The surface covered by this binder was built from several short helices and the loops between them, with exposed tryptophans, a small hydrophobic patch and scattered charges. It belongs to a DUF336-domain-containing protein from Mucorales, and the sequence used may be just one domain of it.

Target: MAVQEAQKLLEKIEEQEQRLQFDTFSSQDALEIGQLILKHVQNDHGNRPVAIDITANGMCVFRFAMDGTSPDNEAWIKRKSNTVNRFRHSSYWMGNSLIVKGRTLEQGSFISEYDYATHGGSFPLHVKNVGMIGTITVTGLKQWEDHGVIVASLEEYLTSK

The starting design was a 76-residue minibinder that laid two helices against that surface: SEENREEAARLLNAVEVVFRMAQQQLEEAYDQLRAAAGSGSDEEAAQIVRDAAEEVQYDLEMMQGLLQEALQVLAQ

Folding the sequences together gives this model.
């Protein structure tokens, strides 16, 4: 049951990662996605304080920190995005993958838990026929909500584009 | 059987995975409370705690399920 539940989540997240990809990506896309994330936080999550980062090709192309966030949110952005950059899957995928495998991050690698986070809120920024070029990261909500607001925003944006 | 004991050990490792994730979630909740104490209200702080409680409750249920699966494997 518990392993099956994590496996079902993995399959759902893999479908999201494969489907929610850009044909092309520019800084204008980052701005619009960032604004959609804020809209979904307002409408669906009580306008709770979040911090948002979109980084493409090694450069921050959108960053916004709501009132009520702090420099600790910067650290959580870095930890979540490190997971995506290292493992090439969302941080939510990675947490469920570790449950299914029965392996901690530290097993089999020189990885400090202080440099990574394996709970939801960072998602691969993927361009078709190019690959992963960056990350979209949200901190401040429950892990499935941080992940979910990115997914909802991508779904809305990519179907209108 | 040896296969059953190995699977049970994997399931116990999965419990450790969930435990470490819960630790990070609580660290993040604490950071949020520190931020709220500086400029927020008791209502904002209460919501942070309620969210943390929901996340921890989910983690505890996952850990319990993994332990039950390990026992079921060993009963085969």
């Amino acid at each position: 049951m518990a392993v099956q539940e994590a496996q079902k989540l993995l399959e759902k997240i893999e479908e999201q990662e494969q489907r929610l990809q850009f044909d092309t990506f520019s800084s204008q896309d980052a701005l619009e996605i960032g604004q959609l994330i804020l809209k979904h936080v307002q409408n669906d999550h009580g306008n709770r304080p979040v911090a948002i980062d979109i980084t493409a090709n090694g450069m921050c192309v959108f960053r916004f920190a709501m009132d009520g966030t702090s420099p600790d949110n910067e650290a959580w952005i870095k930890r979540k995005s490190n997971t995506v950059n290292r493992f090439r899957h969302s941080s939510y995928w990675m947490g469920n993958s570790l449950i299914v495998k029965g392996r901690t991050l530290e097993q089999g690698s020189f990885i400090s838990e202080y440099d990574y986070a394996t709970h939801g809120g960072s998602f691969p920024l993927h361009v078709k026929n190019v690959g992963m070029i960056g990350t979209i990261t949200v901190t401040g909500l429950k892990q499935w909500e941080d992940h979910g607001v990115i997914v909802a925003s991508l779904e809305e944006y990519l179907t209108s584009k | 059987s040896e296969e059953n004991r190995e699977e049970a050990a994997r399931l116990l490792n999965a419990v450790e995975v969930v435990f470490r994730m819960a630790q990070q979630q609580l660290e993040e909740a604490y950071d949020q409370l520190r931020a709220a104490a500086g400029s927020g209200s008791d209502e904002e702080a209460a919501q942070i705690v309620r969210d943390a409680a929901e996340e921890v409750q989910y983690d505890l249920e996952m850990m319990q399920g993994l332990l039950q699966e390990a026992l079921q494997v060993l009963a085969q």

All structures and binding effects here were computed, so however plausible they look, they remain predictions. Each trial changed the template, meaning the best design up to that point. Substitutions are always in the binder, and the residues they contact are the target's.

Trial 1 made V17A+E28K in the first helix. Val17 had packed on the target's Leu98, Ile99, Arg103 and Thr104, while Glu28 lay on Trp76 and hydrogen-bonded to His119, close to the like-charged Asp146. Predicted affinity was about unchanged. Ala17 kept only Thr104. Lys28 traded the His119 bond for a salt bridge to Asp146 and a bond to the Leu141 backbone, but sat near Lys80, so gains and losses may have cancelled.

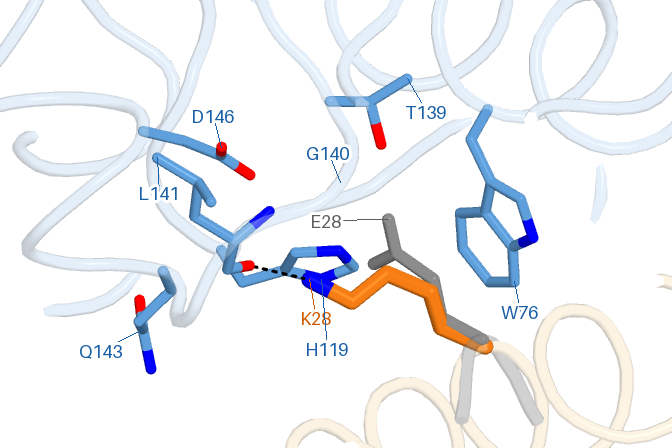
E28K near the target's Trp76, His119 and Asp146, with the old side chain gray, the new one orange and target residues blue. Only one of the repeated predictions is pictured each time, with dashes for its possible hydrogen bonds; the description keeps to bonds found in a majority of the models.

Trial 2 tried V17M+Q24Y. Val17 sat on the Leu98/Ile99 patch, and Gln24 packed on Trp76 and Ala117 while bonding to the backbones of Glu113 and Tyr116. The modelled interaction got much weaker. Met17 lost Arg103 and Thr104, and Tyr24 added packing on His119 but made neither backbone bond. A rigid ring probably cannot stand in for the flexible amide, though Met17 may share the blame.

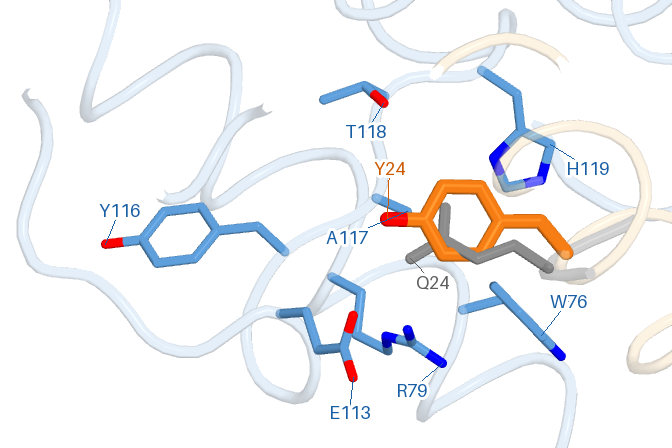
Q24Y among the target's Trp76, Glu113, Tyr116 and His119.

In trial 3, N13G+A53R replaced an asparagine bonded to the Gly102 backbone and an alanine with no steady target contact. The variant scored level with the template. Gly13 only grazed Gly102 and Arg53 found no partner, suggesting that the bond was dispensable.

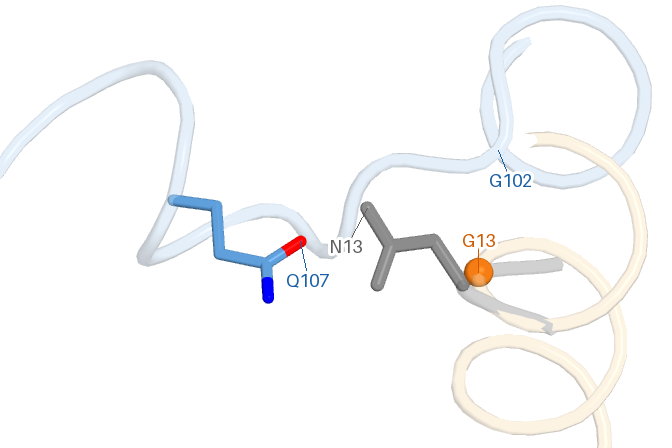
N13G beside the target's Gly102 and Gln107.

Trial 4 was L11M+E28D. Leu11 had just brushed Val3, and Glu28 reached across Trp76 to His119. Predicted affinity was far lower. Met11 made no lasting contact, and Asp28 bonded to Trp76 instead of His119, while the binder's Gln24 lost its Tyr116 bond. Aspartate keeps the charge but is one carbon shorter, so reach was the likely problem.

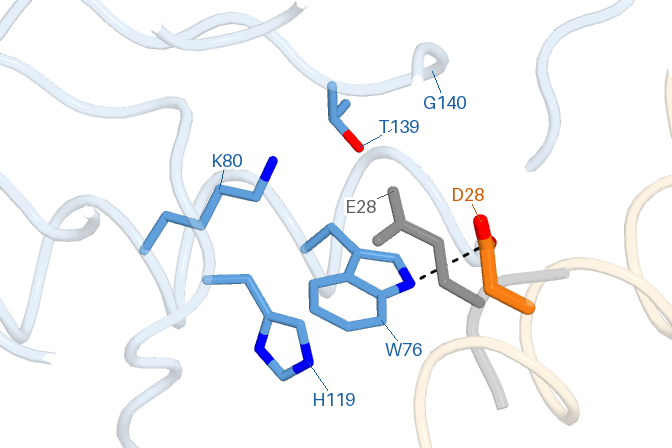
E28D with the target's Trp76, Lys80 and His119.

Trial 5, E28D+D31P, changed that same glutamate along with Asp31, which bonded to Trp76 and lay against Asp72. This was expected to be a much weaker binder. Asp28 again missed His119, Pro31 lost the Trp76 bond, and the binder's Glu27 came away from Trp76 and Arg79. Proline also tends to distort a helix, which may have added to the damage.

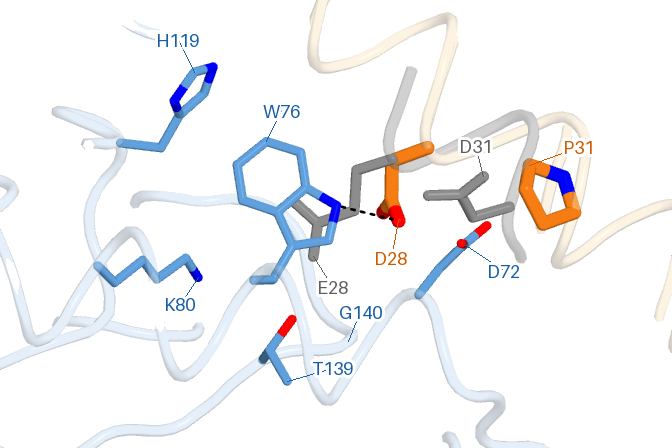
E28D+D31P near the target's Asp72, Trp76 and His119.

Trial 6 combined V17S+E28K+D31E+E69H. The old residues had touched the hydrophobic patch, the Trp76 area and, for Glu69, the target's N-terminal Met1, Ala2 and Val3. It scored far below the template. No reliable binding pose emerged, so contacts could not show which substitution mattered.

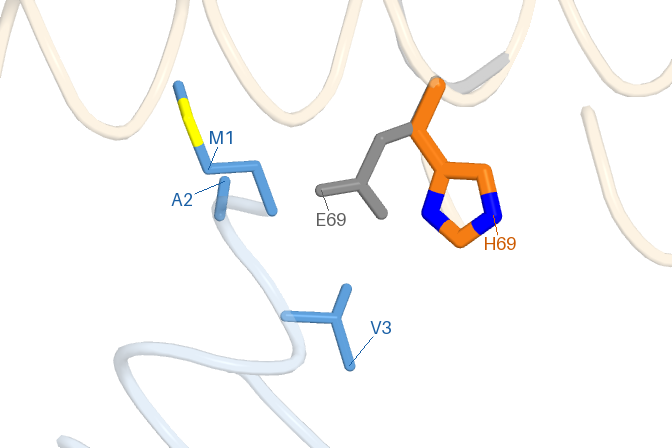
E69H by the target's Met1, Ala2 and Val3, with the variant overlaid on the template's pose.

Trial 7 introduced E16M+Y58H, where Glu16 had rested on Thr104 and Tyr58 had packed on Trp144 and bonded to Glu5. The modelled interaction held steady. Met16 made only glancing contact, and His58 kept Trp144 without the Glu5 bond, so the ring packing may have been the more useful part.

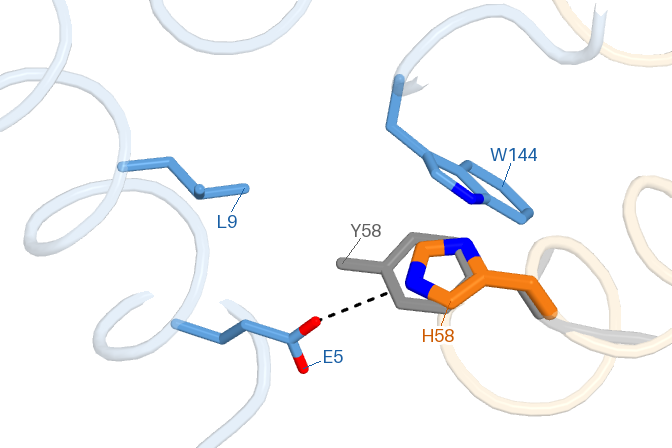
Y58H with the target's Glu5, Leu9 and Trp144.

Trial 8 was E16N+M21Q+Q24K+D51Q. Glu16 had touched Thr104, Met21 lay on Gly95, Gln24 bonded to target backbone, and Asp51 formed salt bridges with Arg48 and Lys142. Predicted affinity was lower. Asn16 drew back from Thr104, Gln21 bonded to the Gly95 backbone, and Lys24 kept its backbone bonds but lost Ala117. Gln51 replaced the salt bridges with hydrogen bonds. Lost charge pairing or a polar group beside the hydrophobic patch could each explain the drop.

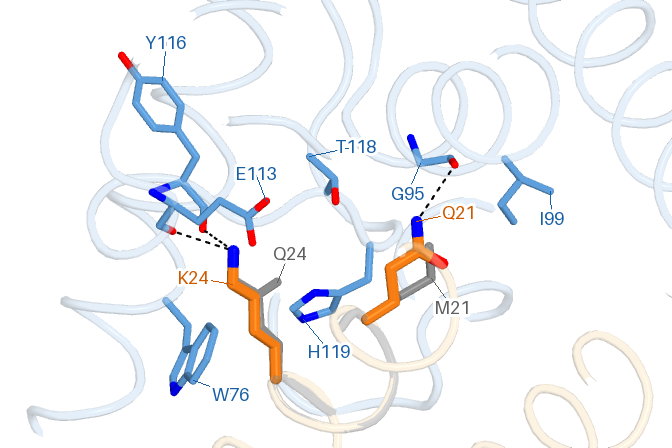
Q24K+M21Q near the target's Trp76, Gly95, Glu113 and Tyr116.

Trial 9 made M21I+Q32N, altering the methionine on Gly95 and a glutamine bonded to the Gly140 backbone. The modelled interaction got stronger, and this became the template. Ile21 packed on both Gly95 and Ile99, and Asn32 bonded to Asn73. Nearby, the binder's Gln25 settled on His119 and Glu28 paired with Lys80. A branched hydrophobic side chain plausibly fitted the patch better, but neither substitution was tested alone.

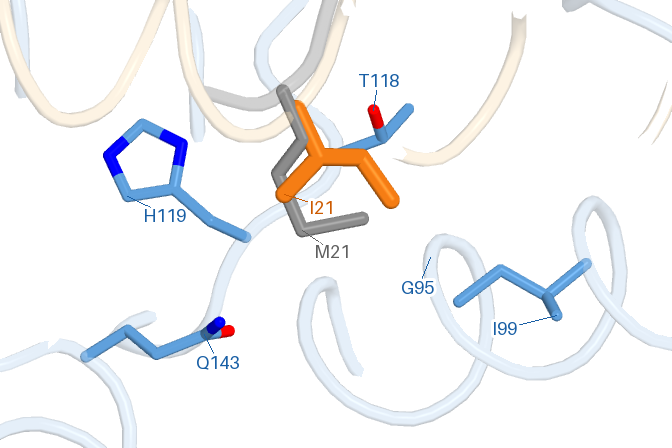
M21I with the target's Gly95, Ile99 and His119.

Trial 10 tested A14S+R20L+Q24Y+M62N. Ala14 had skimmed Ile99 and Gly102, Arg20 paired with Glu106 and Glu113, Gln24 bonded to the Tyr116 and Thr118 backbones, and Met62 lay on Ala2. Predicted affinity was far lower, and the complex could not be modelled with confidence. Leucine cannot form salt bridges, and Tyr24 had already appeared in a poor variant, making both reasonable suspects.

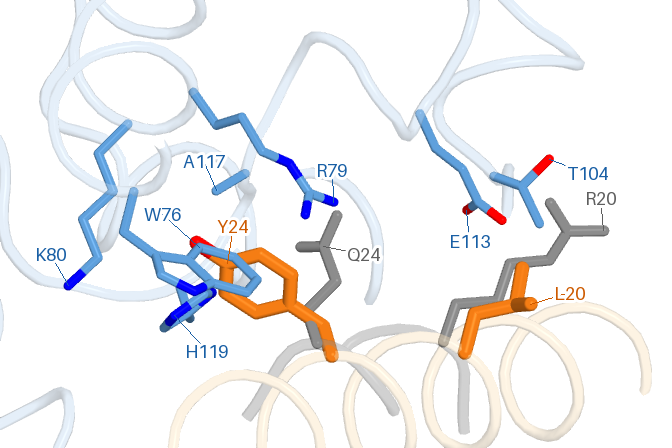
Q24Y+R20L near the target's Trp76, Thr104 and Glu113, with the variant overlaid on the template's pose.

Trial 11 brought in Q25H+D31R+E44I+E69Q. Gln25 had packed on His119, Asp31 bonded to Trp76, Glu44 touched Pro49, and Glu69 held the N-terminus. The design scored far below the template. His25 added Gln143, Ile44 left Pro49, and Gln69 kept its backbone bonds. Arg31 gained a salt bridge to Asp72 but lost the Trp76 bond, and the binder's Glu27 and Glu28 lost their salt bridges. Disturbing that network may have outweighed the new charge pair.

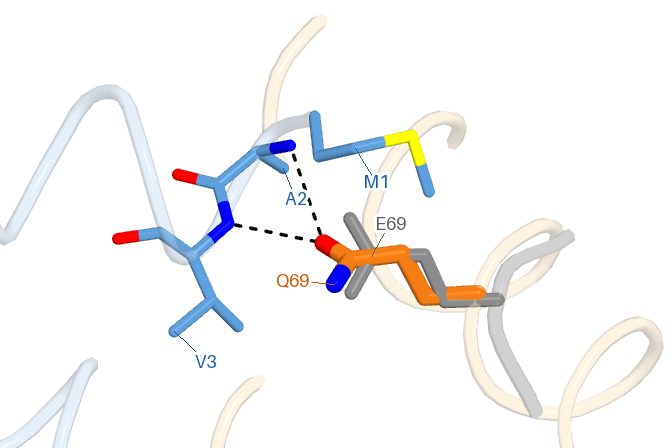
E69Q against the target's Met1, Ala2 and Val3.

In trial 12, the substitutions were E16D+E27M+Y58W+L66I. Glu16 had rested on Thr104, Glu27 on Trp76 with a salt bridge to Arg79, and Leu66 on Ala2, while Tyr58 grazed Glu5 and Leu9. Predicted affinity hardly moved. Asp16 nearly lost contact, Met27 stayed on Trp76, Trp58 packed on Trp144, and Ile66 shifted to Val3. The Arg79 salt bridge appeared expendable.

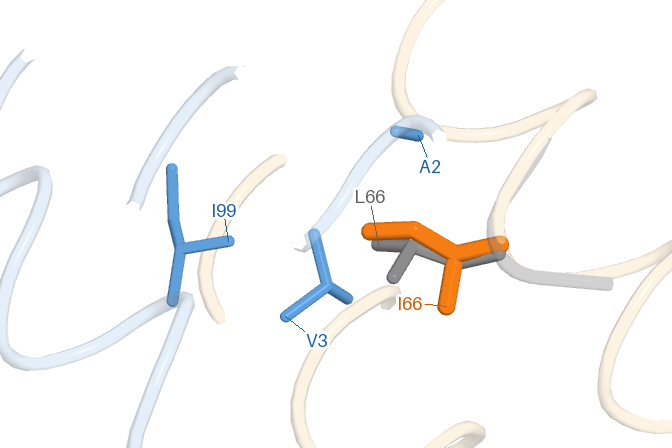
L66I near the target's Ala2, Val3 and Ile99.

Trial 13, E16L+E27Q, changed the glutamates touching Thr104 and the Trp76/Arg79 pair. It scored about the same as the template. Leu16 and Gln27 both kept their packing, again suggesting that neither position needed a negative charge.

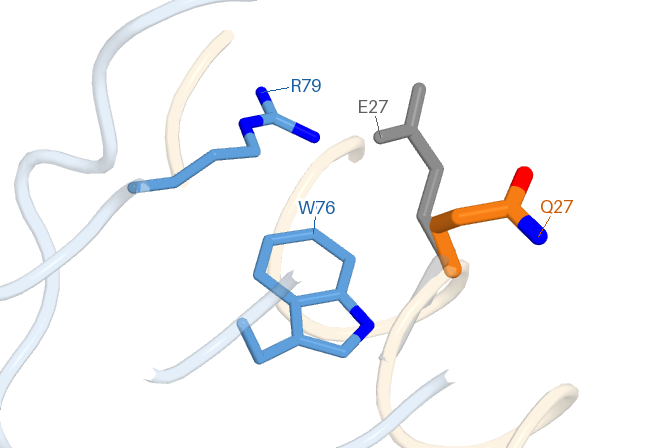
E27Q beside the target's Trp76 and Arg79.

Trial 14 was S39Q+E44L+Q64A+Q72E. Ser39 had brushed Gly68, Glu44 packed on Pro49, and neither glutamine had a steady partner. The modelled interaction was essentially unchanged. Gln39 packed on Gly68, Leu44 stayed on Pro49, Glu72 grazed Met1, and the binder's Arg10 reached Lys101. Such peripheral contacts apparently added little.

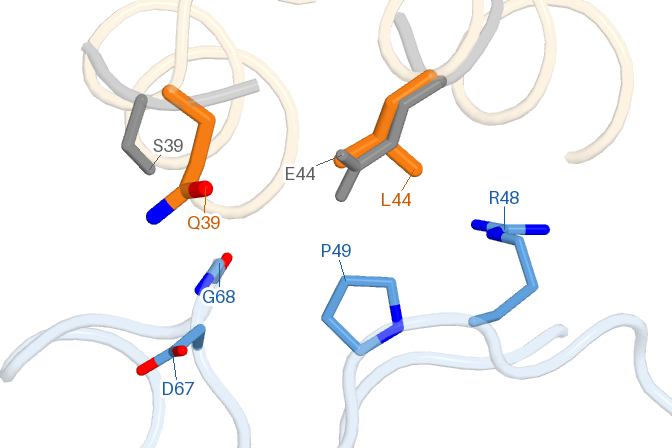
E44L+S39Q near the target's Arg48, Pro49 and Gly68.

Trial 15 paired E16L+V17R, replacing the glutamate on Thr104 and the valine on the hydrophobic patch. The result was expected to be a far weaker binder. Leu16 lost contact, and Arg17 reached Glu113 and Thr118 but gave up Ile99, Arg103 and Thr104. Since E16L had been tolerated in trial 13, the long, charged arginine was the likelier cause.

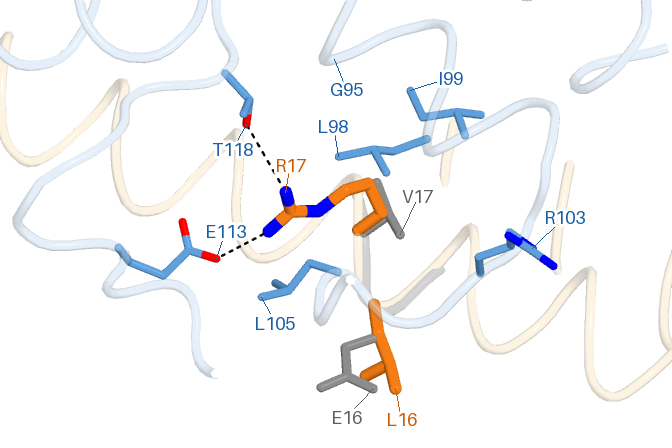
V17R+E16L around the target's Leu98, Ile99, Glu113 and Thr118.

Trial 16 made N13G+A14G+S41D+E44L. Asn13 had packed on Gly102, Ala14 skimmed Ile99 and Gly102, Ser41 sat in the binder's loop without a partner, and Glu44 touched Pro49. It scored above the template and replaced it. The glycines made only faint contact, Asp41 made none steadily, Leu44 kept Pro49, and the binder's Arg10 packed on Lys101. These contacts did not explain the gain, since the last two had also appeared in trial 14.

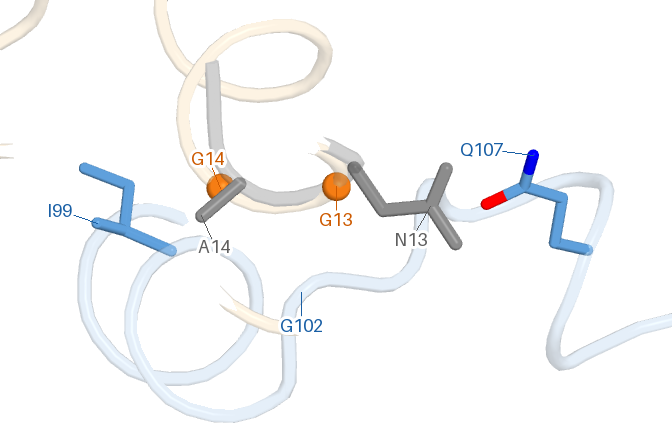
N13G+A14G facing the target's Ile99, Gly102 and Gln107.

Trial 17 tried E16Q+E27K+D31E+L66A, at residues touching Thr104, Trp76 and Arg79, Asp72 and Trp76, and Ala2, respectively. Predicted affinity was lower. Gln16 and Glu31 kept their contacts, but Ala66 lost Ala2, Lys27 lost the salt bridge, and the binder's Gln24 let go of Tyr116 and Ala117. Neutral residues had been tolerated at 27, so a positive charge near Arg79 may have contributed.

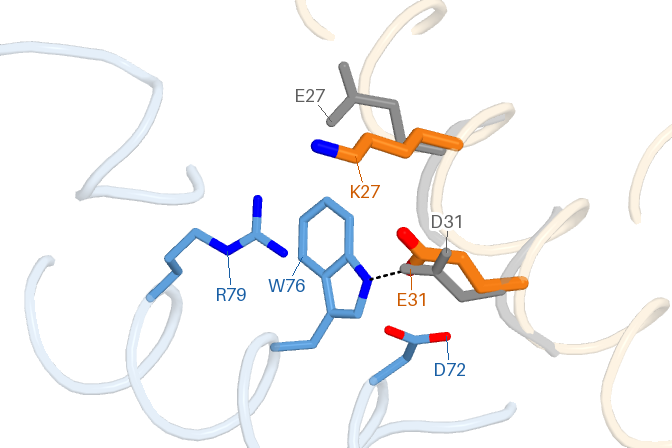
D31E+E27K with the target's Asp72, Trp76 and Arg79.

Trial 18 was Q25L+S39Q. Gln25 had packed on His119, while Ser39 had no steady contact. The modelled interaction got much weaker, and no dependable pose was found. S39Q had been tolerated in trial 14, which points tentatively to Leu25 suiting this polar spot poorly.

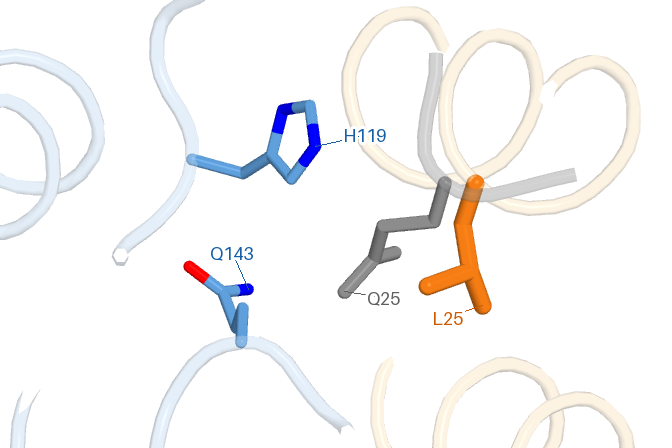
Q25L near the target's His119 and Gln143, with the variant overlaid on the template's pose.

Trial 19 combined V17A+E55M. Val17 sat on the patch, and Glu55 packed on Lys142 and Trp144 and bonded to the Gln143 backbone. Predicted affinity stayed about the same. Ala17 retained Leu98 and Ile99, and Met55 kept the packing without the bond. The binder's Asp51 lost its Lys142 salt bridge while Gln25 gained a bond to Gln143, perhaps in compensation.

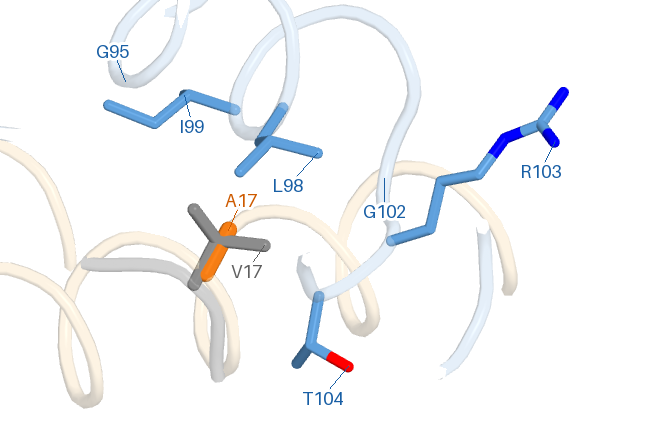
V17A over the target's Leu98, Ile99 and Thr104.

The best design was therefore that of trial 16, carrying N13G+A14G+M21I+Q32N+S41D+E44L. It had a confidently modelled interface and was expected to be a far stronger binder than the start: SEENREEAARLLGGVEVVFRIAQQQLEEAYDNLRAAAGSGDDELAAQIVRDAAEEVQYDLEMMQGLLQEALQVLAQ

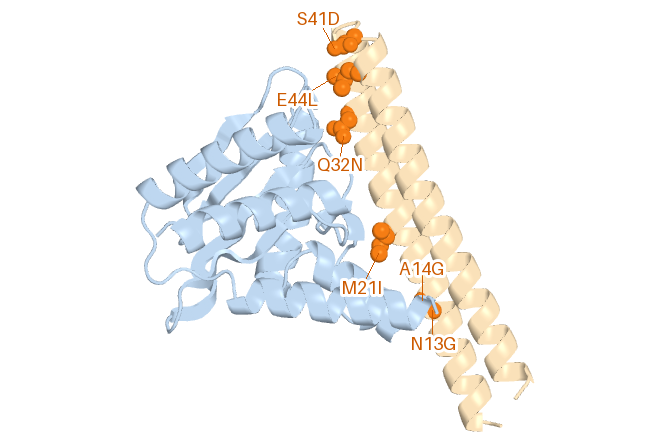
The final complex, with the target pale blue, the binder pale orange and side chains that differ from the start as orange spheres.

For this target, the predictions favored a first helix that met the Gly95/Leu98/Ile99 patch with compact hydrophobic side chains: valine or alanine at binder position 17 and isoleucine at 21. Around the target's Trp76 and His119, they favored glutamines at 24 and 25, the reach of glutamate at 28, and a hydrogen bond to Trp76 from Asp31. The best design also kept Arg20 facing the target's Glu113, Asp51 between Arg48 and Lys142, and a ring at 58 against Trp144. Positions 13 and 16 were permissive, and 27 accepted neutral residues.

Most substitutions were tested in groups, so individual blame is uncertain. With that caveat, the predictions argued against long or polar residues at 17, tyrosine at 24, histidine or leucine at 25, lysine at 27, aspartate at 28, and proline or arginine at 31.